Client: A tryptophan on one of the target's helices marks this site. The target is Pyrroline-5-carboxylate reductase catalytic N-terminal domain-containing protein: MNIGKIGILGAGRAGTALARAAASAGIEVNIAGSRPARHMKYHLAQYAPQAIAVEATEIARDVDLAVLMVPQEELDEVDSDSLADVLLIDATNRWEDEPLPNWLENALEKGLSSSEAIAKHFSGSRVAKALNHISHWDLDADKASKSASQRALAFATNHHDDAEVVASLIQRIGFTPVMLPDLAAGRALEPNGDIFNEILGAEELARRAAEENARQEPSKPRLH

The starting minibinder has 84 residues: MTLREKVRKFIETPNPTEEQVRTIVYSVIRRVKSPESKRILNKGIYNVGASDKPLDEAVEEMKEALRKWLEYVEETGSTDGDSS

The two are predicted to dock like this:
Amino acid sequence: MNIGKIGILGAGRAGTALARAAASAGIEVNIAGSRPARHMKYHLAQYAPQAIAVEATEIARDVDLAVLMVPQEELDEVDSDSLADVLLIDATNRWEDEPLPNWLENALEKGLSSSEAIAKHFSGSRVAKALNHISHWDLDADKASKSASQRALAFATNHHDDAEVVASLIQRIGFTPVMLPDLAAGRALEPNGDIFNEILGAEELARRAAEENARQEPSKPRLH
Amino acid sequence: MTLREKVRKFIETPNPTEEQVRTIVYSVIRRVKSPESKRILNKGIYNVGASDKPLDEAVEEMKEALRKWLEYVEETGSTDGDSS
């Protein structure tokens, strides 16, 4: 098994659902939110009793990967130095009515996807896009329901050495992983696309992602 | 029963149960496909499952998105949510 411990930055309904799903798969979970770790005790006892609250600056300590599950408007509050050298899963979503950090807004205006912008901003981390297109109810569904649906979840990364780890996480929490060609291809998973919040098998998900990416200009894949 | 009729009933339901909320969420996900309808609905539908807000507050935001969507489909003649 390649994954023993993960860190989750964001203790809302999605973050605690991922914590429960990961813990049920035998993965140790550290979780952080906007409050000090000590203040999260009763919240976690109720919603993620097997997770351990840590300070946000410690979320990447001794983990195999960390997951961003905060609103994009809060990304300026995330300490990028504390995430150095970690596999960082971008599970965030862009919503039209929410303010953005200036660096994110500027990158989007230049044609980058939000995950590409996040990878540029968190340049000390190895950023992958995953887990953004599924609700907390589906993350926390029982194993029989997940097995019956055979629902696929996609991921995108420029760091192919990390692909097995991300795929393993997706498999461990009960879904079929679909790898996209690169981080830029993760744009197909964003809220306005045909994959977001859809219950799809792997073949149909891959087909929709390929169709969306075929509409892109050739110059987009070169982004680093 | 059409999705629009289900949505109208849901909006009028005070204090819906989590199961009632989930039923509407999944009905919308399965049956609403147009990009315009998704733009109106996606945040409210997604955030009832993901936000830090108390569930009752998130449900009221979801209902507001659903009301805007019903208005949109009526004004434009869209067939989204119509099981014809």
């Amino acid at each position: 098994m390649n994954i023993g411990k993960i860190g989750i930055l964001g203790a809302g309904r999605a973050g605690t659902a991922l914590a429960r799903a990961a813990a049920s798969a035998g993965i140790e979970v550290n979780i952080a939110g906007s409050r000090p770790a000590r203040h999260m005790k009763y919240h976690l006892a109720q919603y993620a009793p097997q997770a351990i609250a840590v300070e946000a600056t410690e979320i990447a300590r001794d983990v195999d990967l960390a997951v961003l599950m905060v609103p994009q408007e809060e990304l300026d509050e995330v300490d990028s130095d504390s995430l150095a050298d970690v596999l960082l899963i971008d599970a965030t979503n862009r919503w039209e009515d929410e303010p953005l950090p200036n660096w994110l807004e500027n990158a989007l205006e230049k044609g980058l996807s939000s995950s590409e912008a996040i990878a540029k901003h968190f340049s000390g981390s190895r950023v992958a896009k995953a887990l953004n297109h599924i609700s907390h109810w589906d993350l926390d569904a029982d194993k029989a329901s997940k097995s019956a649906s055979q629902r696929a979840l996609a991921f995108a990364t420029n760091h192919h050495d990390d692909a097995e780890v991300v795929a393993s996480l997706i498999q461990r929490i009960g879904f079929t992983p679909v790898m996209l060609p690169d981080l830029a291809a993760g744009r197909a998973l964003e809220p306005n696309g045909d994959i977001f919040n859809e219950i799809l098998g792997a073949e149909e998900l891959a087909r929709r992602a390929a169709e969306e990416n075929a509409r892109q200009e050739p110059s987009k894949p070169r982004l680093h | 029963m059409t999705l629009r009729e289900k949505v109208r009933k849901f909006i009028e339901t005070p204090n819906p149960t989590e199961e009632q909320v989930r039923t509407i969420v999944y009905s919308v996900i399965r049956r609403v496909k147009s990009p315009e309808s998704k733009r109106i609905l996606n945040k409210g539908i997604y955030n009832v499952g993901a936000s830090d807000k108390p569930l009752d507050e998130a449900v009221e935001e979801m209902k507001e998105a659903l009301r805007k969507w019903l208005e949109y489909v009526e004004e434009t003649g869209s067939t989204d949510g119509d099981s014809s």

How do they meet?

Consultant: Every complex here is a computed model, and every outcome a prediction rather than a measurement. The binder's helix 2 lies against that tryptophan, Trp137. Its helix 3 reaches the target's Trp95, Phe196, Asp97, Glu98 and Arg13. Each mutant is compared with the reference, the best design so far.

Client: What's the binding verdict on R22Q+N47D?

Consultant: Unfavorable: weaker predicted binding. In the reference, binder Arg22 rests on target Trp137, while binder Asn47 grazes target Arg13 and Trp95. The mutant cannot be placed reliably, so neither change can be singled out.

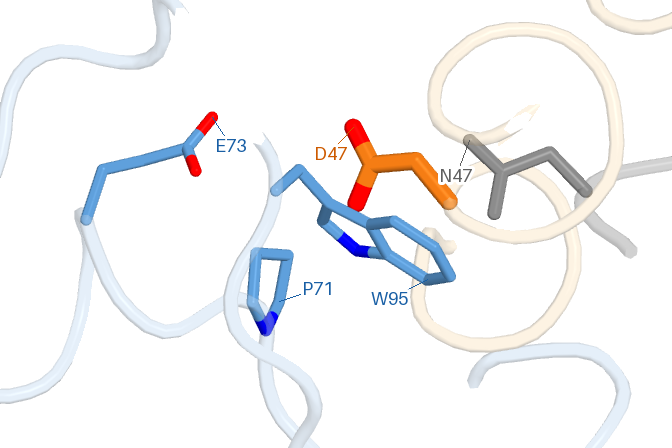
N47D with target Pro71, Glu73 and Trp95; the old side chain is gray, the new orange and target residues blue. Here and below, any dashes link polar atoms that lie close in one sampled model; the text follows the consensus of the predictions, so the two can differ.

Client: In what direction, if any, would Y26A+Y46E move binding?

Consultant: Sharply downward, in the prediction. Binder Tyr26 hydrogen-bonds to target Asp138, and binder Tyr46 sits against target Trp95 and Phe196 while bonding to Asn93. No dependable complex emerges, plausibly because both rings go and a charge enters aromatic surroundings.

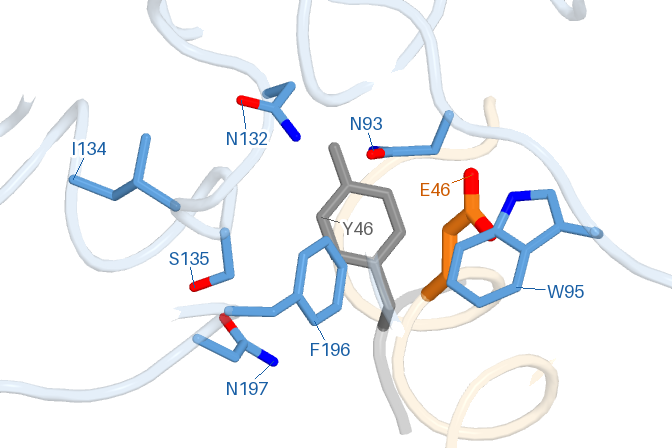
Y46E laid onto the reference pose, with target Asn93, Trp95 and Phe196.

Client: How does R22M+K43Y affect affinity?

Consultant: Predicted affinity decreases greatly. Binder Lys43, on helix 3, forms salt bridges with target Asp97 and Glu98, which tyrosine cannot do. That may be the cause, but the binder's Arg22 changes too, and the mutant's placement is uncertain.

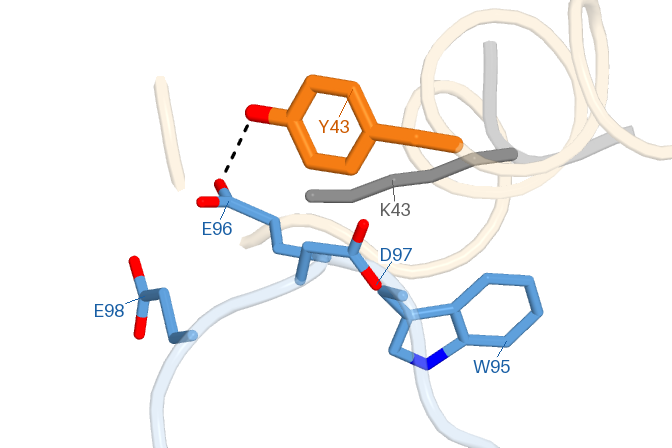
K43Y with target Trp95, Asp97 and Glu98.

Client: What's the verdict on K43L+Y46H+P54V?

Consultant: Unfavorable: much weaker modelled binding. The binder's loop residue Pro54 has no lasting contact, so the likelier costs are losing the lysine's charge and shrinking the ring at 46. Without a trustworthy pose, that remains an inference.

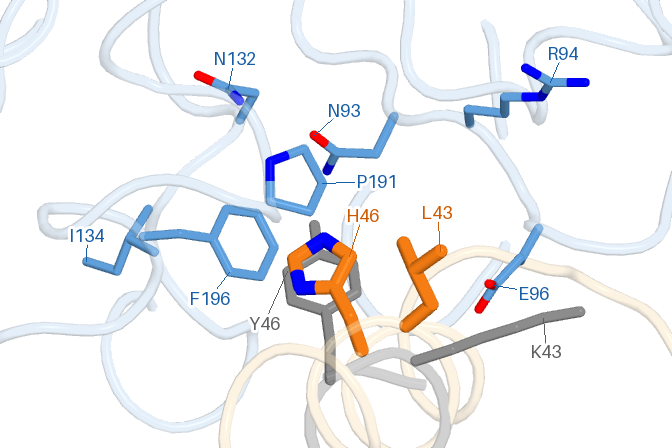
Y46H and K43L with target Asn93, Glu96 and Phe196.

Client: Which way would E18R+Y46F move binding?

Consultant: It is predicted to stay about level. Binder Phe46 lacks the hydrogen bond to target Asn93 but still nestles against Trp95 and Phe196, suggesting the ring matters more than the hydroxyl. Binder Arg18 only brushes target His136 and Trp137, losing the glutamate's hydrogen bond.

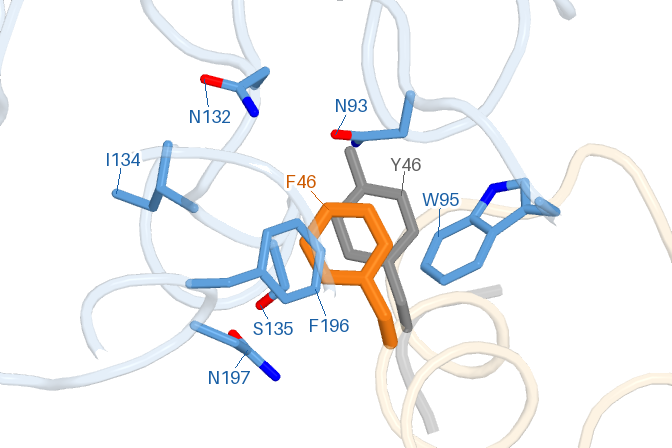
Y46F with target Asn93, Trp95 and Phe196.

Client: Evaluate the effect of E18M+P54Q on affinity.

Consultant: No discernible effect is predicted. Binder Met18 still leans on target Trp137 without the hydrogen bond, so that bond seems dispensable. Binder Gln54 merely skims target Arg13.

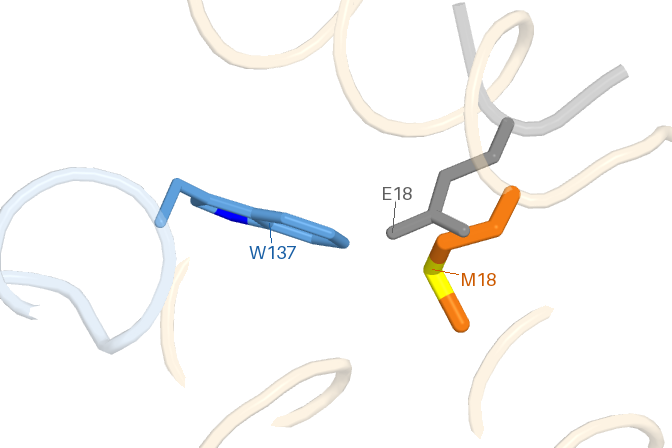
E18M with target Trp137.

Client: What's the binding verdict on K38R+Y46E?

Consultant: Unfavorable: far weaker computed binding. Binder Lys38 pairs with target Glu198, and arginine preserves its charge. Suspicion therefore falls on glutamate replacing the ring at 46, though there is no reliable complex to confirm it.

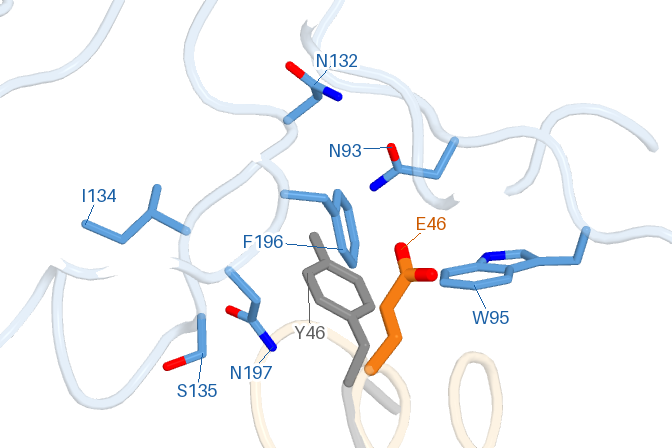
Y46E overlaid on the reference pose, with target Trp95, Ile134 and Phe196.

Client: Where would A50V+S51G move binding?

Consultant: Essentially nowhere, by prediction. Binder Val50, like the alanine, touches the target only lightly. Binder Gly51 gives up the serine's hydrogen bonds to target Arg13, with no evident net cost.

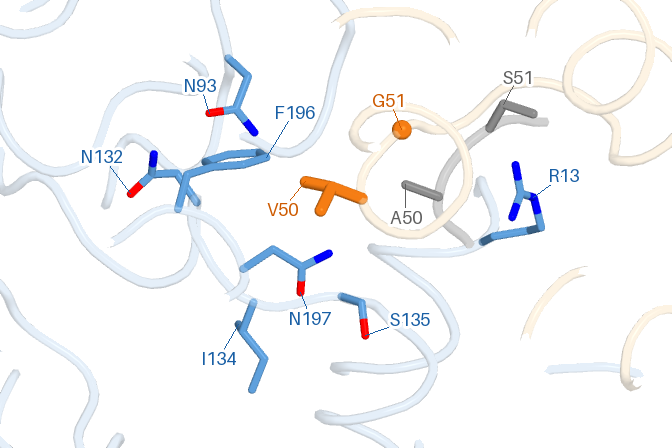
A50V and S51G with target Arg13, Ile134 and Ser135.

Client: What does D52L+P54T do to affinity?

Consultant: Expected affinity is about the same. Binder position 52 trades a hydrogen bond to the backbone of target Gly12 for nonpolar contact with Pro71, perhaps an even exchange. Binder Thr54 finds no steady partner. The starting design remains the reference.

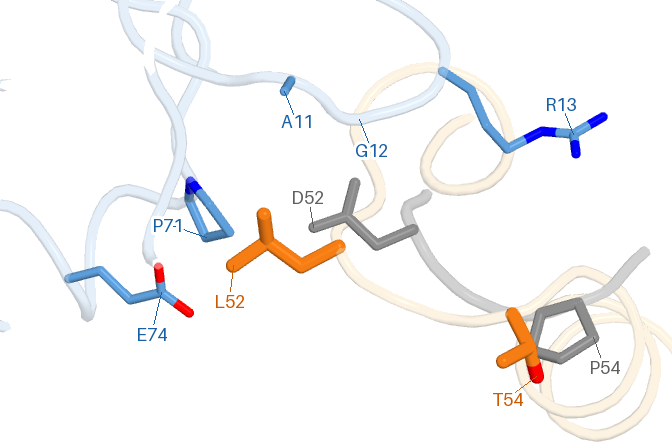
D52L and P54T with target Gly12, Arg13 and Pro71.

Client: And the verdict on N42Q+A50M?

Consultant: Favorable: stronger predicted binding, making this the reference. Where alanine hardly reaches, binder Met50 fits against target His133, Ile134, Ser135 and Phe196. Binder Gln42 loses the asparagine's hydrogen bond to the backbone of target Pro191, and binder Lys38 loses its salt bridge. The methionine's packing probably outweighs those losses, although it is not tested alone.

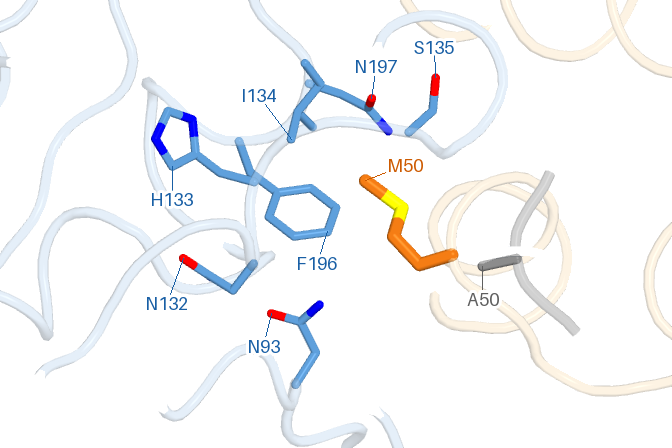
A50M with target His133, Ile134, Ser135 and Phe196.

Client: In what direction would N47L+S51D move binding?

Consultant: Downward, in the model. Binder Leu47 lies on target Trp95 as the asparagine does, and binder Asp51 gains a hydrogen bond from its backbone to target Arg13. These contacts don't explain the decline.

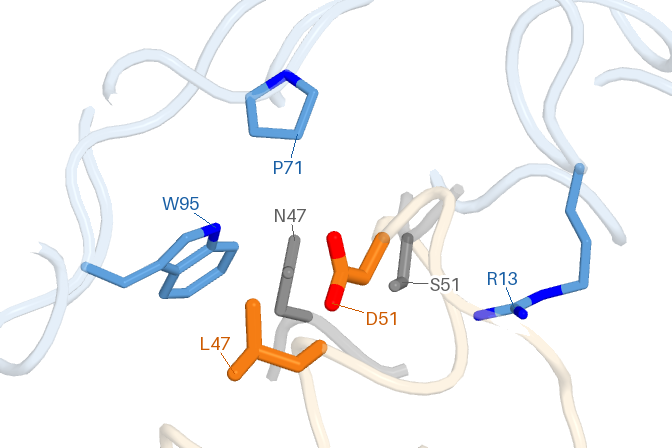
S51D and N47L with target Arg13, Pro71 and Trp95.

Client: Evaluate D52K+L55V for affinity.

Consultant: Predicted affinity falls steeply. In the reference, binder Asp52 lies against target Gly12, and binder Leu55 grazes target Arg13. A lysine might be repelled by that arginine, but the mutant has no well-defined pose and valine may contribute.

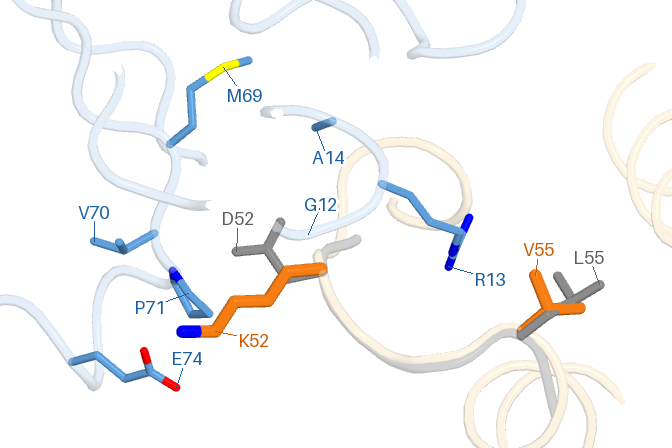
D52K and L55V laid onto the reference pose, with target Gly12, Arg13 and Pro71.

Client: What's the verdict on Q42F+M50N+S84D?

Consultant: Unfavorable: weaker binding is expected. Binder Phe42 gains contact with target Trp95 and Pro191, while binder Asp84 makes no stable contact. Binder Asn50 meets target Trp95 and bonds to the backbone of Ile134, but this may be a poor substitute for methionine's broad packing.

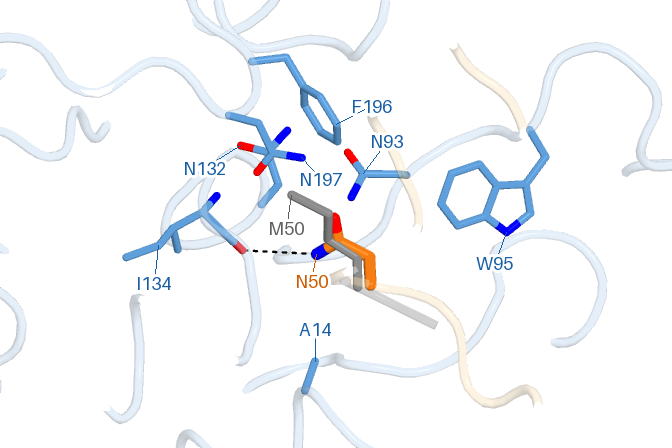
M50N with target Trp95, Ile134 and Phe196.

Client: Which way would V48I+S51R move binding?

Consultant: Upward, by prediction, and both changes join the reference. Where serine only brushes the target, binder Arg51 lies along target Trp95 and forms a salt bridge with Asp97. Binder Ile48 keeps valine's contacts with target Arg13 and Trp137. A long, positive side chain reaching the acidic loop is the likelier explanation, though isoleucine may help.

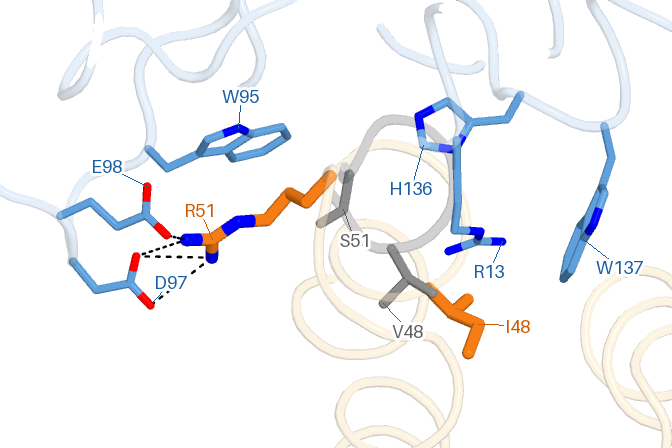
S51R and V48I with target Arg13, Trp95, Asp97 and Trp137.

Client: How does I29K+S37L+I45S affect affinity?

Consultant: Predicted affinity increases, and the changes are kept. Both isoleucines scarcely reach target Asn197. Now binder Lys29 hydrogen-bonds to that residue's backbone, binder Ser45 sits against target Trp137, and position 37 still has no steady contact. The binder also shifts, its Gln42 taking over from its Tyr46 against target Phe196. The smaller residue at 45 may permit this, but no change can be credited alone.

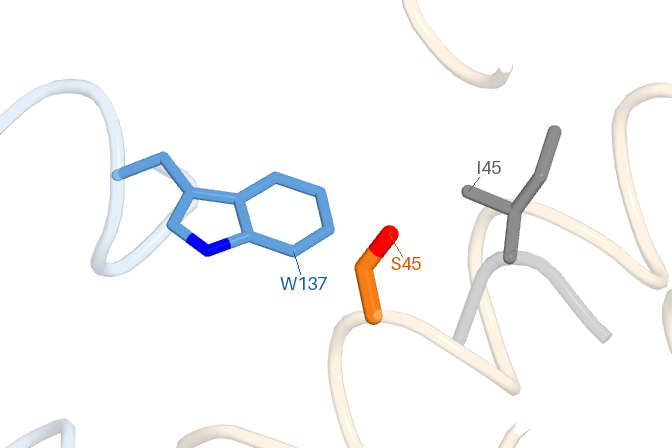
I45S with target Trp137, the old binder laid onto the new pose.

Client: Which design is best overall?

Consultant: The one carrying I29K+S37L+N42Q+I45S+V48I+A50M+S51R, with a confidently modelled interface and far better predicted binding than the start: MTLREKVRKFIETPNPTEEQVRTIVYSVKRRVKSPELKRILQKGSYNIGMRDKPLDEAVEEMKEALRKWLEYVEETGSTDGDSS

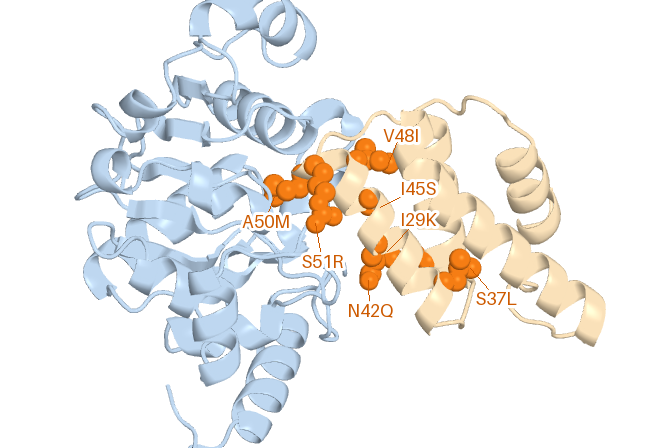
The final complex, target pale blue and binder pale orange, with side chains that differ from the start as orange spheres.

Client: So what does this target want from a binder?

Consultant: The predictions favor surrounding target Trp137 with the binder's Glu18, Val21, Arg22, Val25, Tyr26, Ser45 and Ile48. They favor tyrosine or phenylalanine at binder position 46, against target Trp95, and a long nonpolar side chain at 50, where methionine ends up on target Met69, Val70 and Pro71.

Positive residues suit the acidic patches: in the final model, binder Lys43 pairs with target Asp97, and binder Arg51 with target Glu73 and Glu98. The binder's Ile48, Asp52 and Lys53 hold target Arg13, largely through backbone hydrogen bonds.

The predictions argue against glutamate at 46, losing the charge at 43, asparagine at 50 and lysine at 52, though each appears only alongside other changes.